Interviewer: What is the starting design, and how does it sit on its target, a DNA-binding Lrp family transcriptional regulator from Sulfitobacter?

The target sequence is: MSTCVFIQIRCRPGTTYSVAEAIALREIHSELYSTSGDFDLMMKVYIPTDADVGVYINDNLLDIDGIERSLTTMTFKVF

The starting antibody Fv is: VH: QVQLVQSGAEVKKPGASVKVSCKAFGYSPNRYNIHWVRQAPGQGLEWVGWISYDDGKTNYAQKFQGRVTMTRDTSISTAYMELSRLRSDDTAVYYCARAPPFTAILYIWGQGTMVTVSS VL: DIQMTQSPSSVSASVGDRVTIACRASESLSYFLNWYQQRPGKAPQLLIYAASYLLSGVPSRFSGSGSGTDFTLTINSLQPEDFATYYCQQYKSEPLTFGGGTKLEIK

This is the structural model for those sequences.
Amino acid sequence: MSTCVFIQIRCRPGTTYSVAEAIALREIHSELYSTSGDFDLMMKVYIPTDADVGVYINDNLLDIDGIERSLTTMTFKVF
Amino acid sequence: QVQLVQSGAEVKKPGASVKVSCKAFGYSPNRYNIHWVRQAPGQGLEWVGWISYDDGKTNYAQKFQGRVTMTRDTSISTAYMELSRLRSDDTAVYYCARAPPFTAILYIWGQGTMVTVSS
Amino acid sequence: DIQMTQSPSSVSASVGDRVTIACRASESLSYFLNWYQQRPGKAPQLLIYAASYLLSGVPSRFSGSGSGTDFTLTINSLQPEDFATYYCQQYKSEPLTFGGGTKLEIK
């Protein structure tokens, strides 16, 4: 079982494409988009329900060179 | 961990066709392309083309346009490359490799399929 | 088409040596260059993408540098498993093209 979360990622200037490449090679996202606004990338991720979401993101995402910050949006119900 | 496993070696005569399969094992939620790359005995690597696994769109190197067809069957997690009108200089190991759909980083490779074309 | 030139075509070295392999492109790639290792009888394996980013799980003795037209792969303190053929590959534009390879042999 897994929980769907959305993660917005702010990248250091000039690194967005290489961050997107690094994310893609980890094979953890179901969708990945470039975005405007305060964040540069938006990703949709299914996280195992028995995993701590914060630990999962820290261990699988946040060591990528170029990520300055992230914002995780939890989901509850699909309509 | 995704693994790519290819079909076995093939021996063909000139003028025939060959269809090589590339089956994915292991779950991944990602969208991806499957690239095909060949290597003649003792030679370097040559790109053949790619197929988008998600929607089946293809892009072939000009050298192979008209002779190669790439397809996929999502129900069995398998991509295919078919090469027609074979000639002796098509003798090579044919590799499939997985890449993100927006960048050609070939980060997971199949084991290769030897195709021998001889009279 | 972007032509990729690797040098040298082969090199003999001993375990513990430092080796540098060069790759030159016929036009600027920015950073769109990969390095692969191919052991005899095996498929190529990705080492480095985007000129300098080490794929997870690749030993830190491997490094890549360069941008534009001139790129290098460096192997510090060679190990027995590093004797293989190395290929650069540009991914700035299709058709994707590979260097001719550099065979690294034990001295």

Designer: All structures and binding outcomes here are computed predictions, with no laboratory measurement behind them. HC and LC mark the antibody's heavy and light chains, and numbering is sequential along each chain.

The antibody covers a target helix carrying Y17, E21, A24 and L25, plus the following loop with E27 and H29. CDR-H3 lies along the helix, where HC F102 makes broad contact and HC T103 hydrogen-bonds to target E21. HC R98 forms a salt bridge with target E27. CDR-H1 meets the loop, while the LC flanks the helix.

Interviewer: What happens in the first round, with the framework replacement LC Y49->L?

Designer: Predicted affinity is about the same, so the starting design remains our baseline, the best design so far. The tyrosine rests against target L25, whereas leucine only grazes target E21 and L25. Nearby, LC Y53 shifts from target S18 to A22, and LC Y91 settles against target E21. These adjustments may offset the lost packing.

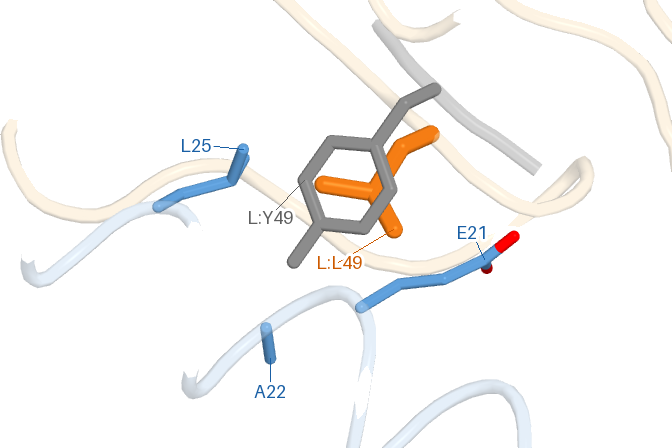
LC Y49->L is shown with the old side chain in gray, the new one in orange, and target E21, A22 and L25 in blue. Dashes in these pictures mark polar contacts in a single prediction; the text follows the consensus of the predictions, so the two can differ.

Interviewer: What about HC R98->S, at the base of CDR-H3?

Designer: That is predicted to weaken binding greatly, and arginine stays. Its long, positive side chain pairs with negative target E27, which a short, neutral serine cannot do in the same way. Losing the salt bridge is a likely cause, although the variant's placement is too uncertain to describe its contacts.

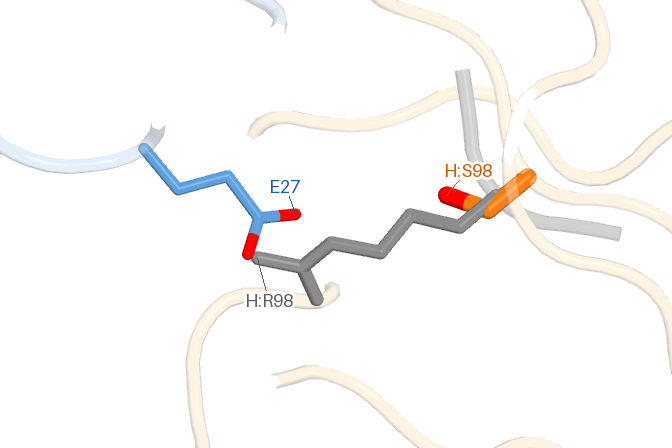
HC R98->S is shown with target E27.

Interviewer: How does HC Y107->H fare, further along that loop?

Designer: Predicted affinity increases, and this becomes the baseline. Tyrosine lies against target L25 and E27 and hydrogen-bonds to the glutamate. Histidine keeps only the contact with target L25, so the contacts don't explain the gain. Its smaller ring may simply be easier to accommodate.

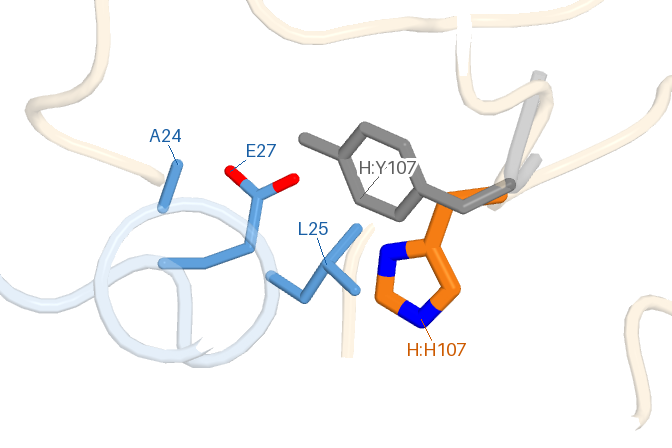
HC Y107->H appears beside target A24, L25 and E27.

Interviewer: And HC T103->V, in the middle of CDR-H3?

Designer: Predicted affinity decreases sharply, so threonine is retained. Valine is nearly the same shape, but has a methyl group in place of the hydroxyl. It still touches target E21 and also reaches target Y17, yet cannot hydrogen-bond to the glutamate. Covering a charged group while removing its polar partner is probably what costs so much.

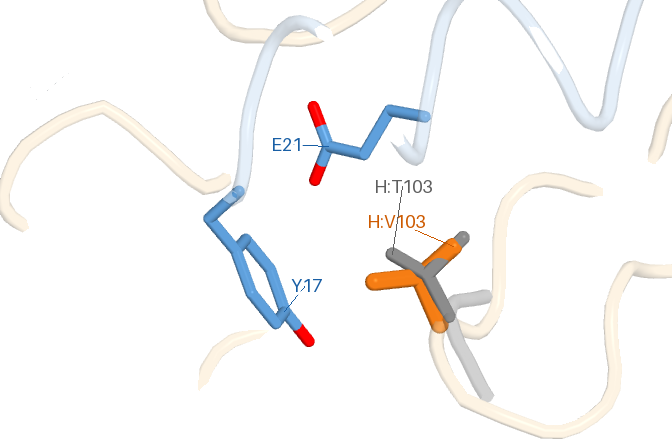
HC T103->V is drawn with target Y17 and E21.

Interviewer: What does the nearby replacement HC I105->T do?

Designer: It is predicted to weaken binding and is set aside. Isoleucine fits against target E21 and L25. Threonine keeps the leucine contact and adds a hydrogen bond to the glutamate, but HC F102 loses both its packing and its backbone hydrogen bond with target Y17. The larger hydrophobic side chain may help support the loop in a way that an extra hydrogen bond cannot replace.

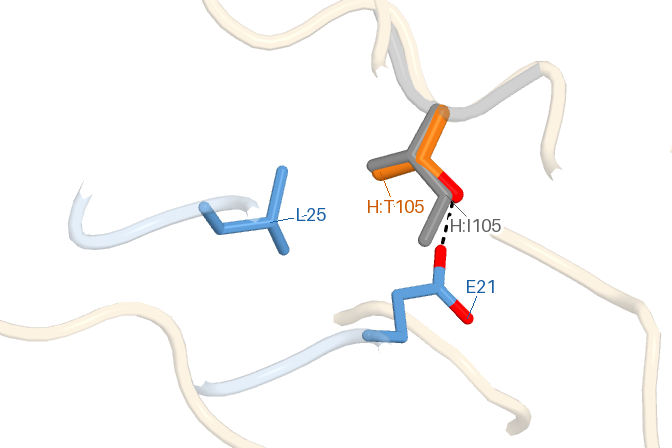
HC I105->T is shown alongside target E21 and L25.

Interviewer: This round returns to an earlier position with HC H107->I. What is the result?

Designer: There is a large decrease in predicted affinity, and histidine stays. Both residues touch target L25, so the contacts offer no clear reason. Taking tyrosine, histidine and isoleucine together, the position may prefer a compact, polar ring and accommodate a branched aliphatic side chain poorly.

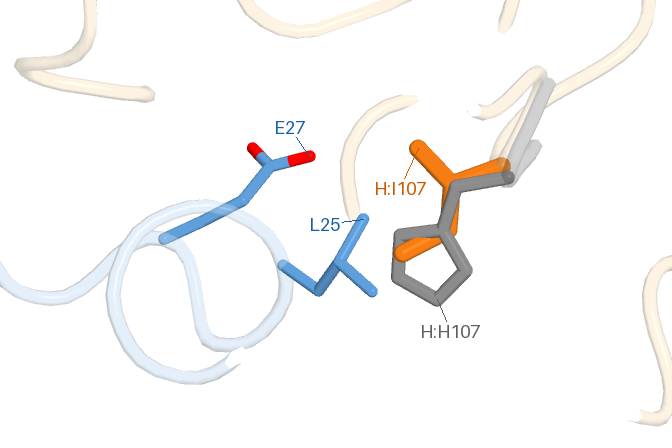
HC H107->I appears with target L25 and E27.

Interviewer: What comes of LC F32->K, in CDR-L1?

Designer: Predicted binding is essentially unchanged, and the baseline stands. Phenylalanine leans on target Y17, while the flexible, charged lysine finds no lasting partner on the target. That aromatic contact seems to contribute little.

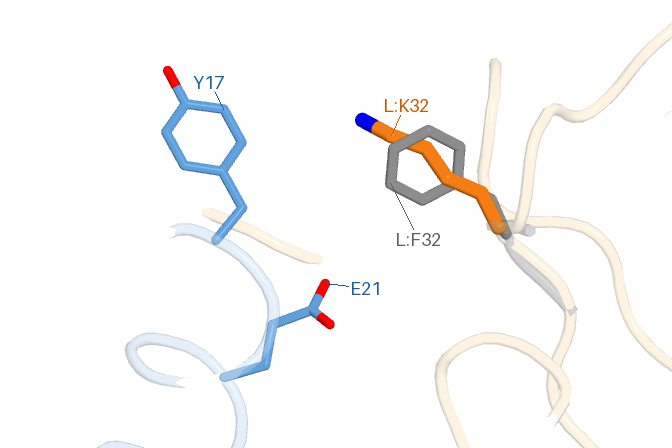
LC F32->K is drawn with target Y17 and E21.

Interviewer: And HC N30->I, in CDR-H1?

Designer: Predicted affinity holds about level, so asparagine remains. In the current baseline it hydrogen-bonds to the backbone of target A24 and to both backbone and side chain of target H29, while touching target E27. Isoleucine gives up those bonds and rests against target E27 and H29. Hydrogen bonds at a surface compete with water, which may be why packing can substitute here.

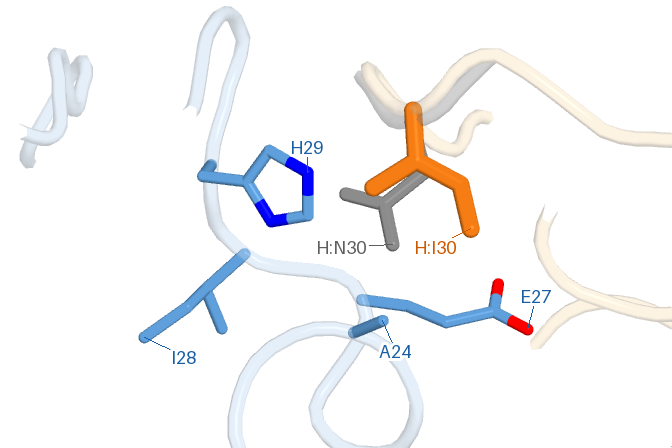
HC N30->I is shown with target A24, E27, I28 and H29.

Interviewer: How about LC S56->A, in CDR-L2?

Designer: It makes no appreciable difference to predicted binding and isn't carried forward. Serine only brushes target R26, and alanine has no consistent target contact. The hydroxyl appears to do little for the interface.

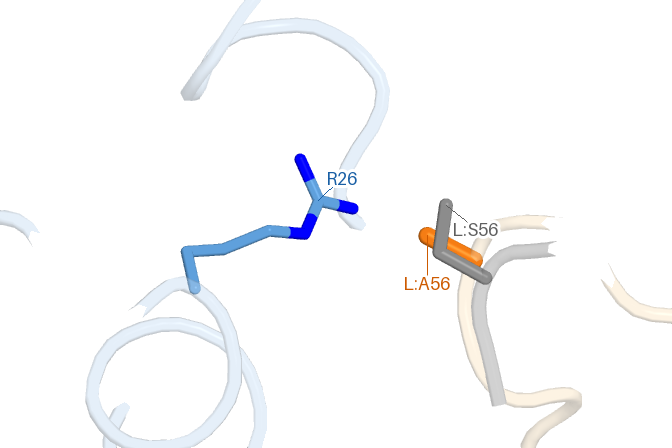
LC S56->A appears with target R26.

Interviewer: What follows from HC I108->R, at the end of CDR-H3?

Designer: This replacement is predicted to strengthen binding, and it joins HC H107 in the baseline. Isoleucine hardly reaches target E27, whereas arginine lies against it and forms a salt bridge. HC H107 also gains contact with that glutamate, though HC P29 loses its contact with target S30. A second positive partner for target E27, alongside HC R98, plausibly accounts for the gain.

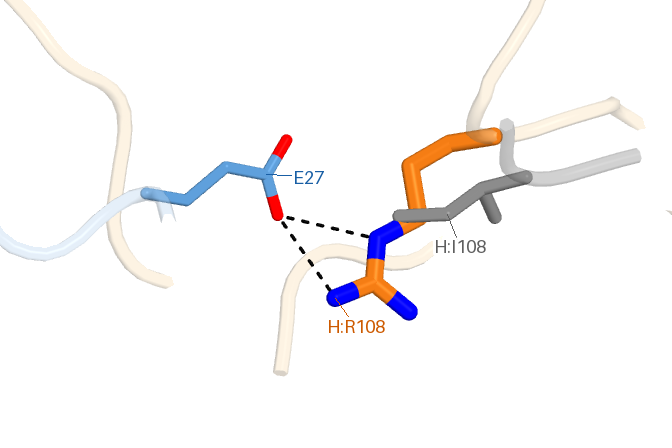
HC I108->R is drawn with target E27.

Interviewer: Back in CDR-H1, what does HC P29->L do?

Designer: Binding is predicted to weaken markedly, so proline is kept. It sits against target H29, while leucine makes no stable contact. HC Y27 also loses its packing on target E27 and H29 and its hydrogen bond to the latter's backbone. New contacts from HC Y32 to target A24 and E27, and from HC R98 to target E27, apparently don't compensate. Proline restricts the backbone, so it may hold this loop in a shape that fits the target.

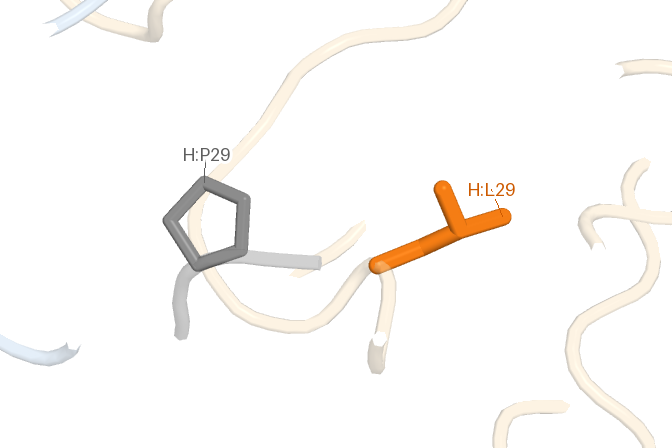
HC P29->L is shown with the old binder laid onto the new pose and no target residue close enough to draw.

Interviewer: And its neighbor, HC S28->K?

Designer: Predicted affinity increases, making this the new baseline. Neither serine nor lysine has a steady target contact in this setting, so the effect looks indirect. HC Y27 gains packing on target I28 and a hydrogen bond to target H29, and HC H107 gains a hydrogen bond to target E27. Meanwhile, HC Y27 loses a bond to the backbone of target S30, and HC N30 loses packing on target S30 and a bond to target E31. The loop may settle more favorably, or the positive charge may suit the acidic residues nearby.

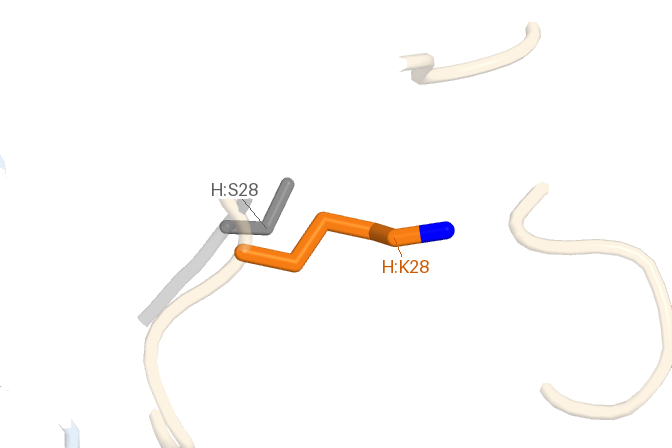
HC S28->K is shown with no target residue near enough to draw.

Interviewer: What happens with HC N30->K in the same loop?

Designer: Predicted affinity is much the same, and the baseline keeps asparagine. Here both residues touch target E31 and make a backbone-to-backbone hydrogen bond with target S30. That bond needs no particular side chain, which may explain the tolerance. Lysine forms no salt bridge despite the neighboring glutamate.

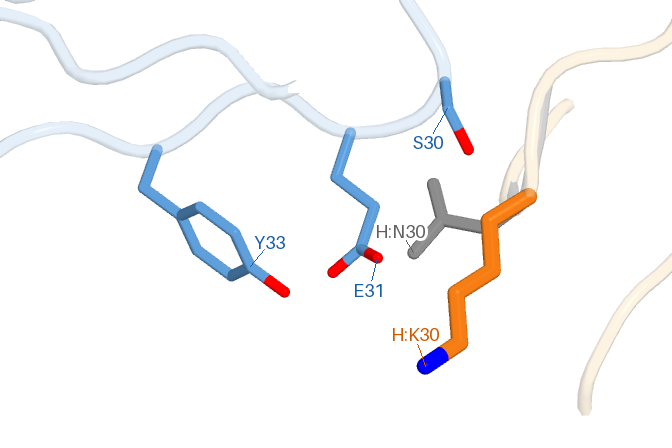
HC N30->K appears with target S30, E31 and Y33.

Interviewer: How does the round with HC Y27->P, also in CDR-H1, turn out?

Designer: Predicted affinity decreases steeply, so tyrosine stays. It spans target E27, I28 and H29 and hydrogen-bonds to both the backbone and side chain of that histidine. Proline retains none of this. HC H107 also loses its hydrogen bond to target E27, while HC N30 gains contact with target S30. The tyrosine looks like an anchor, although proline's constraint on the backbone could add to the damage.

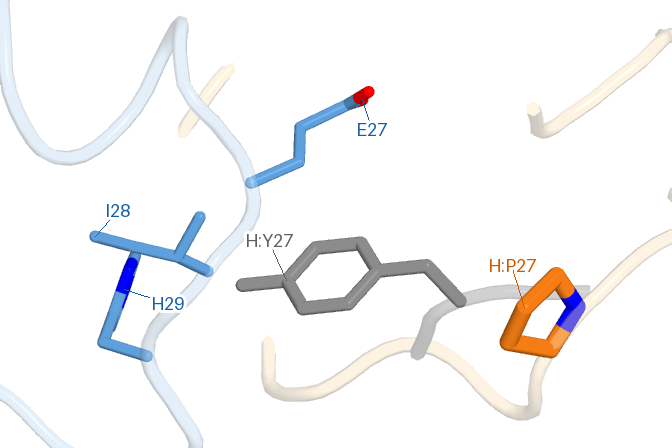
HC Y27->P is drawn with target E27, I28 and H29.

Interviewer: What about LC S56->W, back in CDR-L2?

Designer: Predicted binding stays about level, and serine remains. Where serine only skims target R26, tryptophan's large ring lies against target R26 and N60. Since alanine is neutral too, this position seems peripheral, with extra contact bringing no evident benefit.

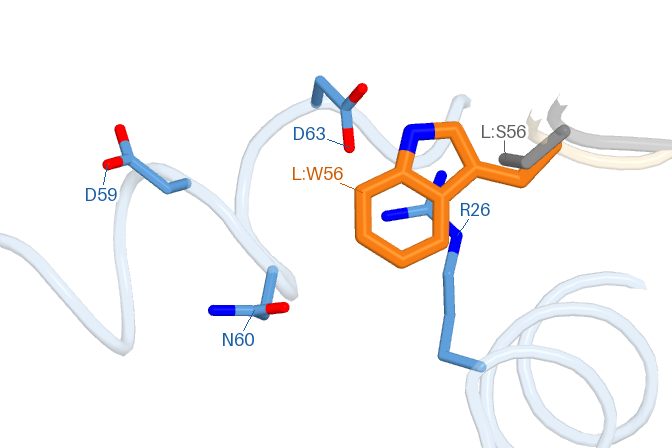
LC S56->W is shown with target R26, D59, N60 and D63.

Interviewer: And LC Y91->F, in CDR-L3?

Designer: There is no clear change in predicted affinity, so the baseline holds. Removing the hydroxyl removes a hydrogen bond to target E21, which phenylalanine scarcely touches. HC F102 also loses its contacts with target Y17, and HC P29 its contact with target H29. The contacts don't explain why these losses are tolerated, but this hydroxyl appears much less important than that of HC T103.

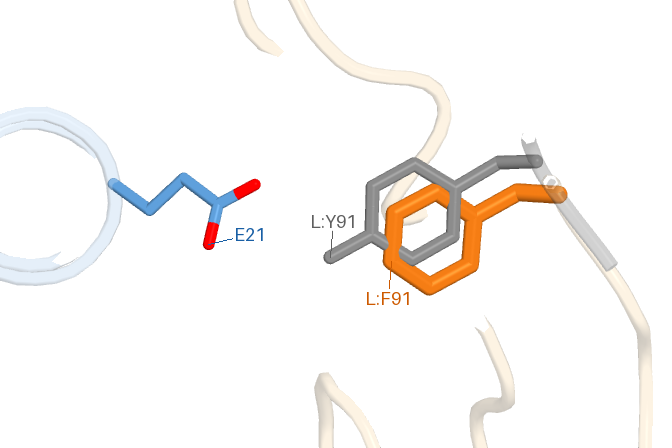
LC Y91->F appears with target E21.

Interviewer: Which design comes out best overall?

Designer: The one carrying HC Y107->H, HC I108->R and HC S28->K. Its predicted affinity is far higher than the starting design's, and its interface is modelled with confidence.

Its sequence is: VH: QVQLVQSGAEVKKPGASVKVSCKAFGYKPNRYNIHWVRQAPGQGLEWVGWISYDDGKTNYAQKFQGRVTMTRDTSISTAYMELSRLRSDDTAVYYCARAPPFTAILHRWGQGTMVTVSS VL: DIQMTQSPSSVSASVGDRVTIACRASESLSYFLNWYQQRPGKAPQLLIYAASYLLSGVPSRFSGSGSGTDFTLTINSLQPEDFATYYCQQYKSEPLTFGGGTKLEIK

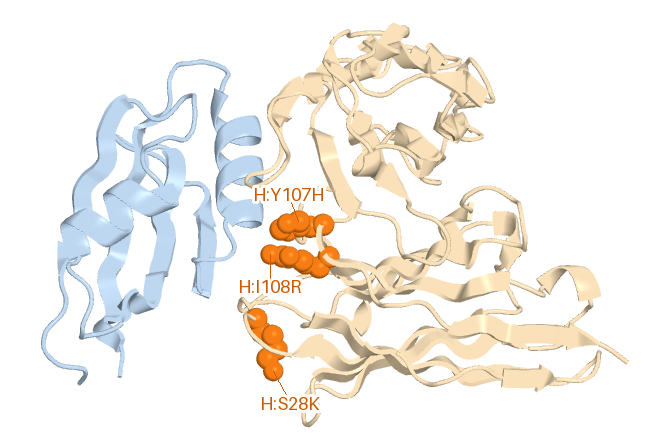
The whole final complex is shown with the target in pale blue, the binder in pale orange, and side chains that differ from the start as orange spheres.

Interviewer: So what does this target want from a binder?

Designer: The predictions favor positive and polar partners around target E27: arginines at HC 98 and 108, with histidine at HC 107. Along the target helix, they favor a hydroxyl at HC 103 for target E21 and hydrophobic bulk at HC 105 against target E21 and L25. HC F102 covers much of that helix, though no replacement tests it. In CDR-H1, they favor tyrosine at HC 27 and proline at HC 29 against target H29, with lysine at HC 28 apparently helping indirectly.

HC 30 and LC 32, 49, 56 and 91 tolerate the replacements tried. The predictions argue against swapping the arginine at HC 98 for serine, removing the hydroxyl at HC 103, making HC 105 smaller and polar, putting isoleucine at HC 107, or disturbing the tyrosine and proline that seat CDR-H1 on the target loop.